# Reading a nanobody interface on tetraacyldisaccharide 4'-kinase

The target is tetraacyldisaccharide 4'-kinase from Vibrio ishigakensis, an enzyme of lipid A biosynthesis; the sequence used may be a single domain. The binder is a 126-residue nanobody. All structures and outcomes here are computed, and none rests on a binding measurement.

Target sequence: MAINLVTGEKKPVTELGTLAAIAAIGHPPRFFNTLEQMHAEVLVTKGFTDHKALSADDIKPLMKETQSLIMTEKDAVKCRDFAEDNWWYLPVSANISQENTKTVLDKINEVLKEYGS

Starting nanobody: QVQLVESGGGLVQAGGSLRLSCAVSGRILRNYALGWFRQAPGKEREFVATITWSEGSTLYADSVKGRFTISRDTAKNMVFLQMNSLKIEDTALYYCAVAPNIPDDISELRGFVQYWGQGTQVTVSS

Predicted structure:
């Protein structure tokens, strides 16, 4: 469930329409891969250096062909003062709990097959 | 999801030329930066060249500037690295790579890479 930066409304990422996605974290592709696994309709992605001070000028050009913007929860803290009505974030718990369980189990099983078989 | 398959590596004499190819499958987003990294034994994987998918803007490592040329064919979903005036120091495993964009600090590009190929070996002999 994504959360609106302005209203706090909750929606599945698949119901947000076309998305621009941003991340200013240590490894931005981790967030973009999560959105892909959740089947979000992402048309453009942009990573920034960790701890970048984001501005509307950094973000608005990315959205000229998209309906909404999505970002990490960490980045949402930085953007609240200038957020617009179609800006959303993905909470940390939604990133981890549902989409990665099978991947973790598959990796564990792969390791066990190598040592046990 | 994006998959990358490199080809065109091989053995070549110093001063010679090779052309590497990377076939890209899956969705290529407009803002993607595609490029090449290389890794010699015992060294870190290092940046070689990158090209922006939609704009075709290029950037090169200083060690290859003027000798290597990156290009892409958007109709065939391919990226190429033309390597001229090869030196023994160019010997490495060459990886095709895709990043969401070129970061402001190019030294961070390796950490921005979202998809890697398996690599193709280039060996330059004296």
């Amino acid at each position: 469930m994504a959360i609106n930066l302005v209203t706090g409304e909750k929606k599945p990422v698949t119901e947000l329409g076309t998305l621009a996605a941003i991340a200013a974290i240590g490894h931005p592709p981790r967030f973009f891969n999560t959105l892909e696994q959740m089947h979000a309709e992402v048309l453009v992605t942009k990573g920034f250096t960790d701890h970048k001070a984001l501005s509307a000028d950094d973000i608005k050009p990315l959205m000229k062909e998209t309906q909404s913007l999505i970002m990490t929860e960490k980045d949402a803290v930085k953007c609240r003062d200038f957020a617009e009505d179609n800006w959303w974030y993905l909470p940390v718990s939604a990133n981890i709990s549902q989409e990665n369980t099978k991947t973790v189990l598959d990796k564990i099983n792969e390791v066990l097959k190598e040592y046990g078989s | 999801q994006v998959q990358l398959v490199e080809s065109g590596g091989g053995l070549v004499q110093a001063g010679g030329s090779l052309r590497l190819s990377c076939a890209v499958s899956g969705r290529i987003l407009r803002n993607y930066a595609l490029g090449w990294f290389r890794q010699a034994p015992g060294k870190e994987r290092e940046f070689v060249a990158t090209i922006t998918w939609s704009e075709g803007s290029t950037l090169y490592a200083d060690s290859v500037k003027g000798r290597f040329t990156i290009s892409r064919d958007t109709a065939k979903n391919m990226v190429f690295l033309q390597m001229n005036s090869l030196k023994i120091e160019d010997t490495a495993l060459y990886y095709c790579a895709v990043a969401p964009n070129i970061p402001d600090d190019i030294s961070e590009l390796r950490g921005f890479v979202q998809y890697w190929g398996q690599g193709t070996q280039v060996t330059v002999s004296s």

Numbering runs sequentially along each chain, not by an antibody scheme. The target's site includes a loop at His27, a helical stretch bearing Pro28, Pro29, Phe32, Asn33 and Glu36, and a strand from Val44 to Phe48. The nanobody's CDR1 lies by the start of the strand, while CDR3 spans strand and helix. Each variant carries one substitution in the incumbent, the best design so far.

## 1. N101G

Is the N101G variant predicted to retain less affinity than the incumbent?

Result: Yes, far less. In CDR3, Asn101 rests against the target's Lys46 and Gly47 and hydrogen-bonds to the Gly47 backbone. With glycine, no reliable binding geometry emerges. Removing the side chain probably costs an anchor and loosens the loop.

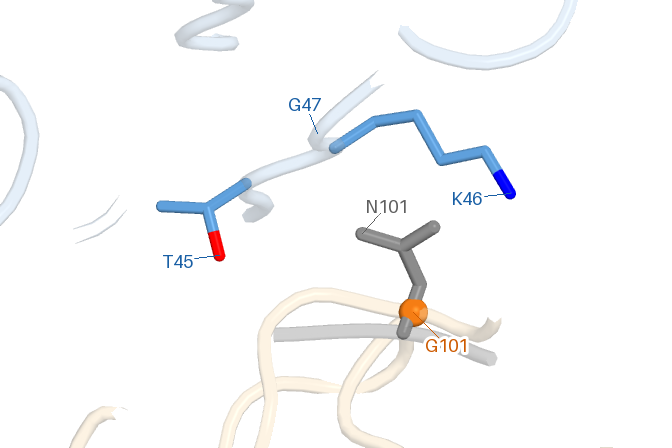
N101G near target Thr45, Lys46 and Gly47, with the old side chain gray, the new orange and target residues blue. In every panel, a dashed line is a polar contact in that particular model; a bond that most other predictions lack is treated as absent in the text.

## 2. F112Y

Should F112Y be considered a predicted downgrade from the incumbent?

Result: Yes, a downgrade. Phe112 in CDR3 nestles against the target's Pro28, Gly47 and Phe48. Tyrosine trades the Phe48 packing for hydrogen bonds to the backbone of target Phe48 and Thr49, and binder Glu108 loses contact with Thr49. The new bonds may not repay the cost of burying a hydroxyl.

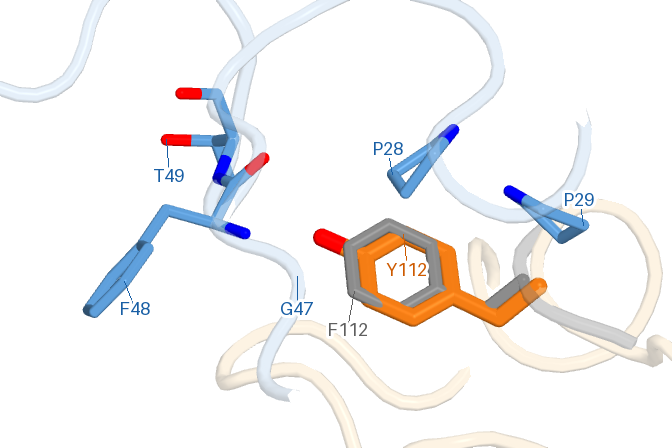
F112Y beside target Pro28, Gly47, Phe48 and Thr49.

## 3. Y115P

Would Y115P be expected to mature affinity?

Result: No, it sharply erodes predicted affinity. Tyr115, at the end of CDR3, hydrogen-bonds to the target's Glu36. The proline variant cannot be placed with confidence. Proline cannot make that bond and may also distort the backbone.

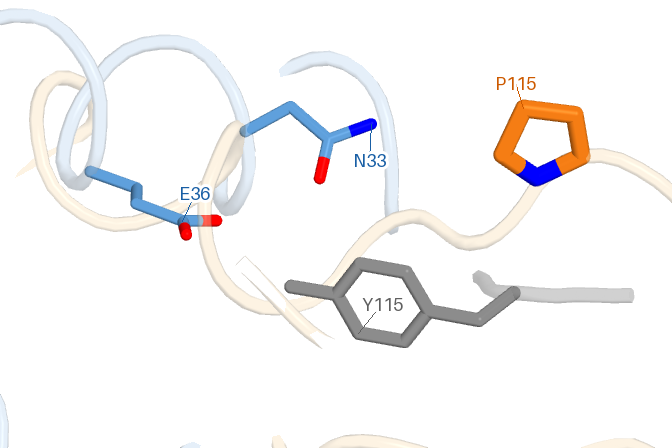
Y115P, laid onto the earlier design's pose, near target Asn33 and Glu36.

## 4. F112I

How would F112I change the modelled interaction?

Result: It would greatly weaken it. The binder loses the ring that meets target Pro28, Gly47 and Phe48, and no dependable complex is found. Isoleucine is also hydrophobic, so the flat aromatic shape seems to matter.

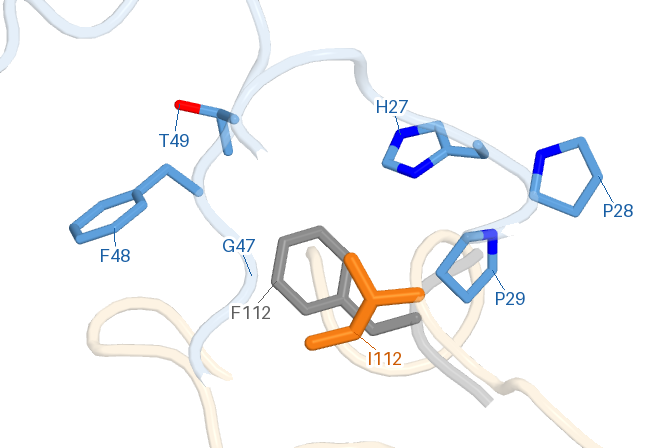
F112I near target Pro28, Gly47 and Phe48.

## 5. N101D

Does N101D outperform the incumbent in predicted binding?

Result: No, it underperforms by a wide margin, and its placement is uncertain. Aspartate matches asparagine in size but replaces the amide's hydrogen-bond donor with a negative charge. This suggests that the target's Gly47 backbone needs a donor from the binder.

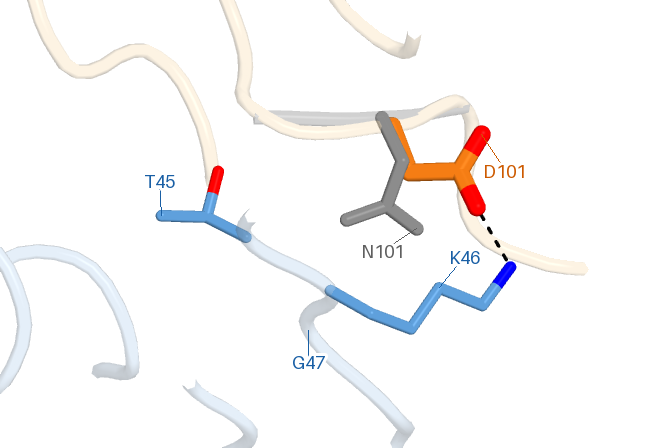
N101D beside target Thr45, Lys46 and Gly47.

## 6. G111N

Is complex formation predicted to be favoured or disfavoured by G111N?

Result: Favoured, and this variant becomes the incumbent. Both glycine and asparagine at this CDR3 position bond through their backbone to the target's His27, so the contacts do not explain the gain. A less flexible loop is one possibility.

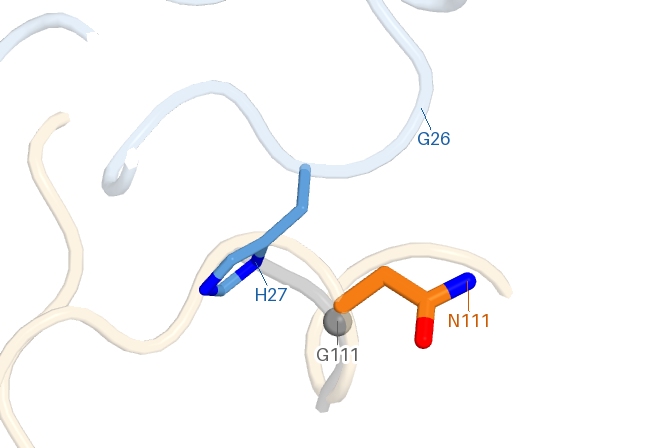
G111N beside target Gly26 and His27.

## 7. Y32E

Is Y32E expected to retain less affinity than the incumbent?

Result: Yes, it retains less. Tyr32 in CDR1 only grazes the target's Thr45, and glutamate makes no lasting contact, although binder Asn31 gains a hydrogen bond to the Thr45 backbone. The ring may help support the binder's own loops.

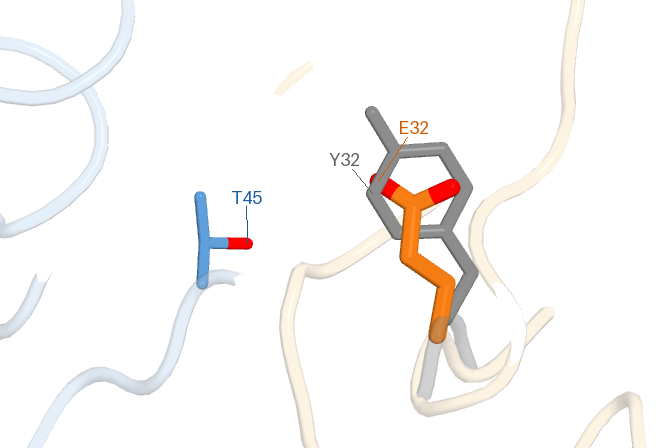
Y32E near target Thr45.

## 8. P100L

Is P100L a step down from the incumbent in the predictions?

Result: Yes, a step down. Pro100 in CDR3 sits against the target's Phe32 and Thr45; leucine keeps Phe32, leaves Thr45 and reaches Pro28 and Pro29. Binder Arg30, Asn31 and Asn111 also gain contacts, with target Val44, Thr45 and His27 respectively. Despite these additions, leucine may be too bulky to seat well.

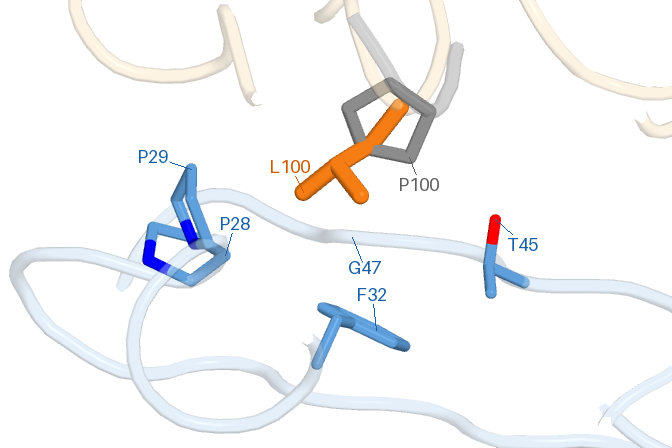
P100L among target Pro28, Pro29, Phe32 and Thr45.

## 9. D104W

Would D104W count as affinity-maturing in the model?

Result: No, it erodes affinity. Asp104 in CDR3 brushes the target's Lys52, while tryptophan finds no steady partner. The bond from binder Asn31 to target Thr45 appears again. Losing a weak charge attraction, or exposing a large hydrophobic ring, could explain the decline.

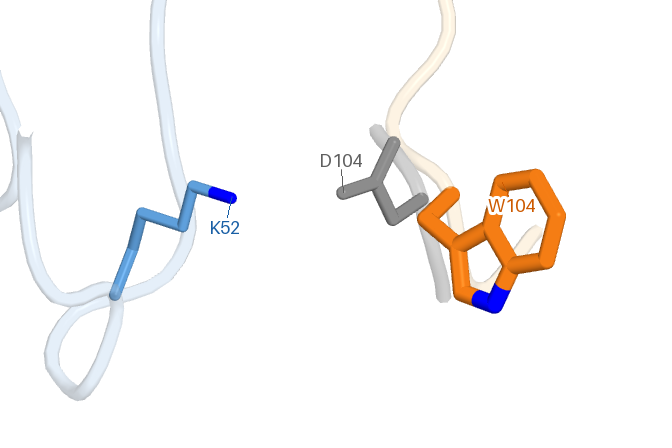
D104W near target Lys52.

## 10. Y115V

What is Y115V predicted to do to the interaction?

Result: It would weaken it. Valine gives up the hydrogen bond to target Glu36 and makes no stable contact of its own. Binder Asn31 gains its Thr45 bond and Pro100 meets target Pro29, but a short nonpolar side chain seems ill suited to facing a glutamate.

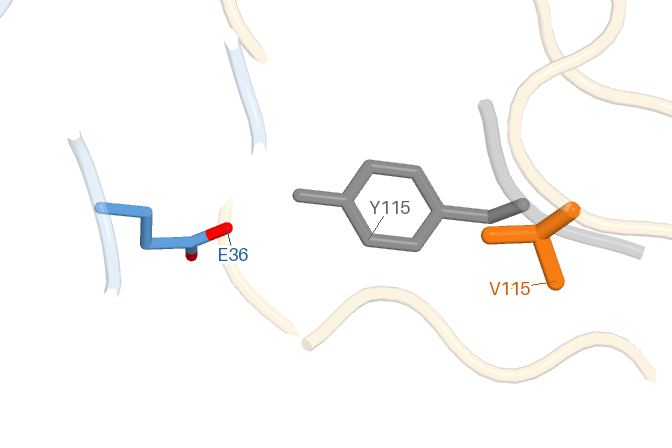
Y115V near target Glu36.

## 11. Y115H

Is it fair to say that Y115H outperforms the incumbent in computed binding?

Result: No, it underperforms. Histidine only skims the target's Asn33 and Glu36, perhaps because it lacks tyrosine's reach. The binder's framework residue Gln1 also loses its backbone bond to Glu36, while Asn31 gains the bond to target Thr45.

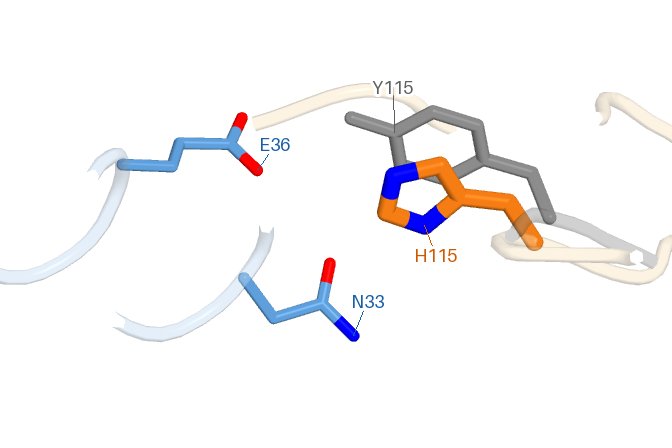
Y115H near target Asn33 and Glu36.

## 12. L29Y

Does L29Y favour or disfavour the modelled complex?

Result: It disfavours it. Leu29 in CDR1 leans on the target's Leu43. Tyrosine keeps that contact and hydrogen-bonds to the target's Val42 backbone. Binder Asn31 swaps contact with target Val44 for the Thr45 bond, and Phe112 reaches target Thr49. The larger ring may disturb how CDR1 sits.

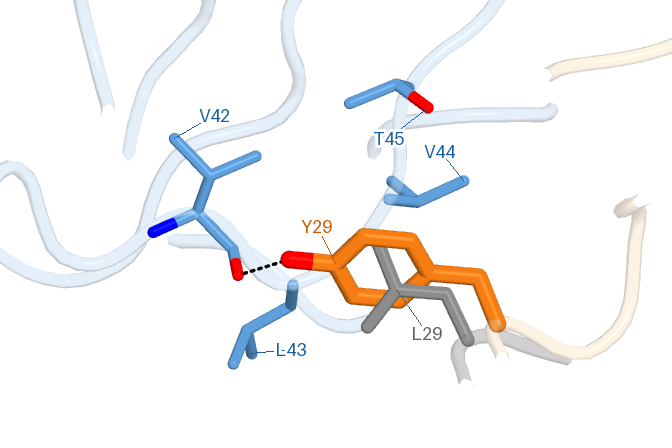
L29Y beside target Val42, Leu43 and Val44.

## 13. N101E

Does N101E retain less predicted affinity than the incumbent?

Result: Yes, much less. Where binder Asn101 touches target Lys46 and bonds to the Gly47 backbone, glutamate yields no trustworthy arrangement. Like glycine and aspartate, it lacks a side-chain donor, and the nearby lysine apparently cannot compensate.

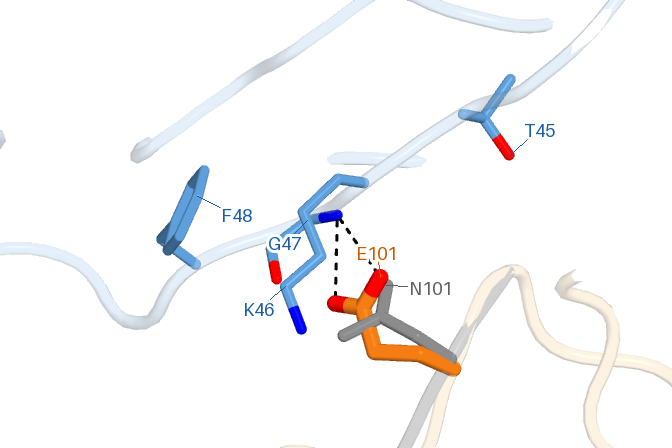
N101E beside target Lys46, Gly47 and Phe48.

## 14. P100V

Should P100V be regarded as a predicted downgrade?

Result: No, an upgrade, and it becomes the incumbent, with G111N carried along. Valine keeps proline's contact with target Phe32 but leaves Thr45. Binder Arg30 now meets target Val44, Asn31 bonds to the Thr45 backbone, and Phe112 reaches Thr49. A compact side chain may let both loops settle, though each of these contacts also appears in a weaker variant.

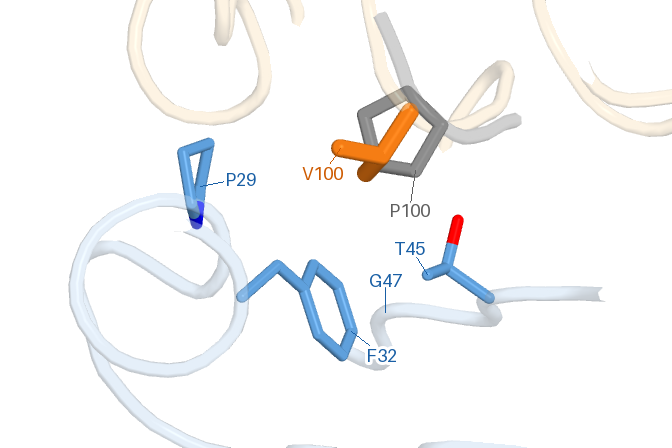
P100V near target Pro29, Phe32 and Thr45.

## 15. Y115R

Would Y115R be expected to mature affinity?

Result: No, predicted affinity stays about flat, and the incumbent stands. Arginine loses the bond to target Glu36 and holds no steady contact, while binder Arg27 bonds to the target's Val42 backbone and Val100 meets Pro29. These gains, or a loose attraction to Glu36, may compensate. Tyrosine's hydrogen bond therefore seems replaceable.

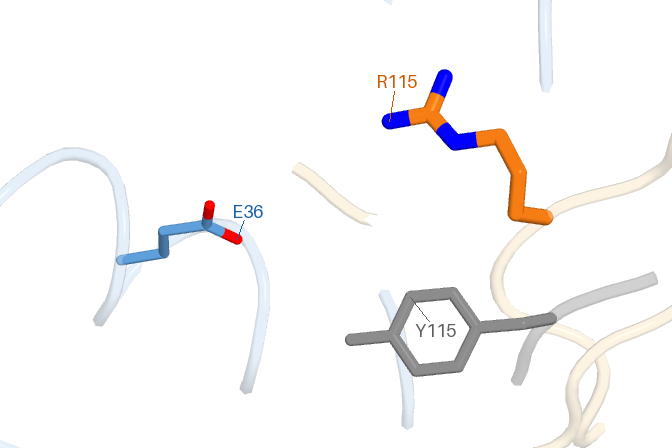
Y115R near target Glu36.

## 16. F112Y

How would F112Y change the predicted interaction now that Val100 and Asn111 are present?

Result: It would weaken it again. Tyrosine keeps target Pro28 and Gly47 but replaces packing against Phe48 and Thr49 with hydrogen bonds to their backbone. Binder Asn101 also loses its close fit against Gly47. The hydroxyl appears unwelcome in both backgrounds.

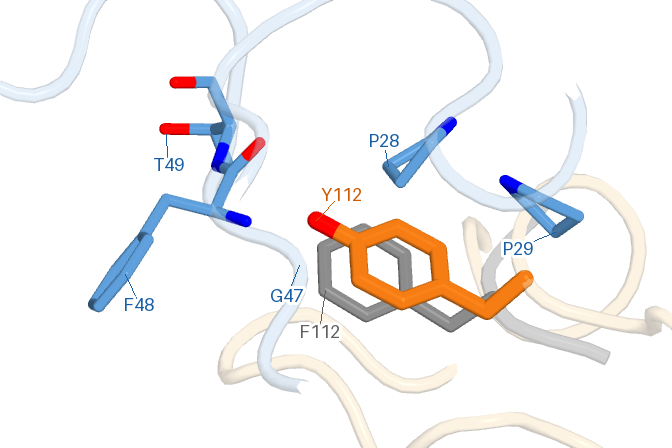
F112Y beside target Pro28, Gly47, Phe48 and Thr49.

## 17. V100I

Is V100I predicted to outperform the incumbent?

Result: No, it underperforms. Like leucine, isoleucine extends beyond target Phe32 to Pro28 and Pro29. Binder Asn111 gains hydrogen bonds to target Gly26 and His27, but Asn101 no longer fits snugly against Gly47. One extra carbon may be enough to shift CDR3 on the strand.

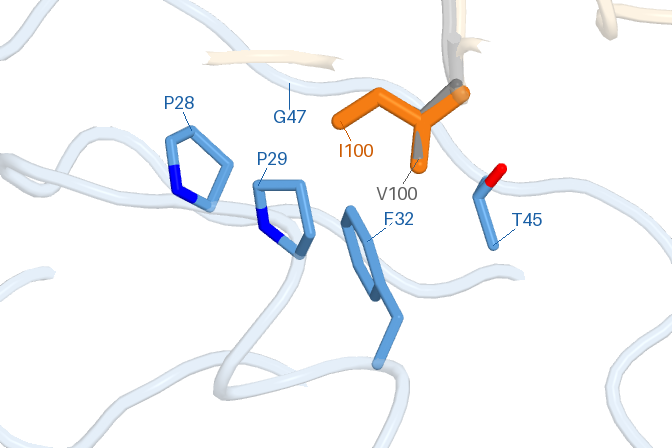
V100I among target Pro28, Pro29, Phe32 and Gly47.

## 18. E108M

Is complex formation expected to be favoured or disfavoured by E108M?

Result: Neither; it is essentially unaffected, and the incumbent stays. Glu108 in CDR3 now makes only glancing contact with target Thr49, and methionine touches Thr49 and Gly26 just as lightly. This peripheral position seems indifferent to losing its charge.

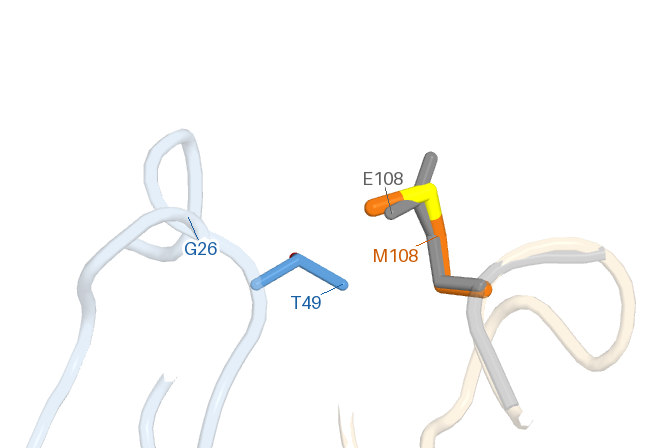
E108M near target Gly26 and Thr49.

## The final design and what the target wants

The best design carries G111N and P100V. It is predicted to bind far better than the starting nanobody, with moderate confidence in the modelled interface.

Final nanobody: QVQLVESGGGLVQAGGSLRLSCAVSGRILRNYALGWFRQAPGKEREFVATITWSEGSTLYADSVKGRFTISRDTAKNMVFLQMNSLKIEDTALYYCAVAVNIPDDISELRNFVQYWGQGTQVTVSS

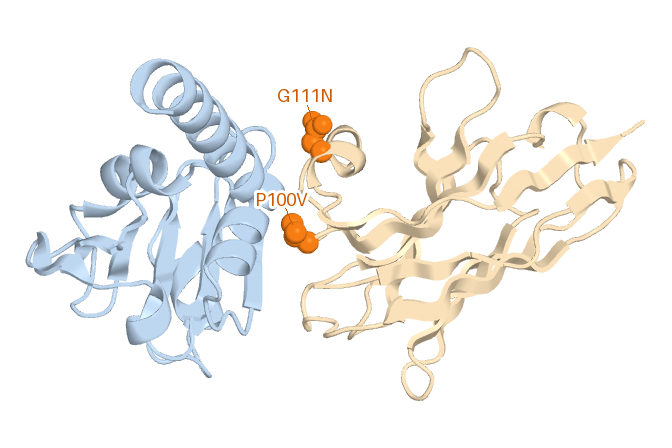
The final complex, with the target pale blue, the binder pale orange and side chains that differ from the start as orange spheres.

The predictions favour a CDR3 anchored by Asn101, a neutral amide at the target's Gly47 backbone, and Phe112, a nonpolar ring against target Pro28 and Gly47 to Thr49. They favour compact valine at binder position 100, facing target Phe32, and asparagine over glycine at 111, beside target His27. Binder position 115 does best with a long side chain bearing a polar tip, tyrosine or arginine, near target Glu36.

In CDR1, Leu29 and Tyr32 are preferred to the replacements tried. Binder Arg30 forms a salt bridge with target Glu65, and Gln114 in CDR3 bonds to target Asn33, but neither is tested by substitution.

The predictions argue against glycine or acidic residues at binder position 101, tyrosine or isoleucine at 112, leucine or isoleucine at 100, tryptophan at 104, and proline, valine or histidine at 115. On this surface, they appear to reward a close fit more than added bulk or extra hydrogen bonds.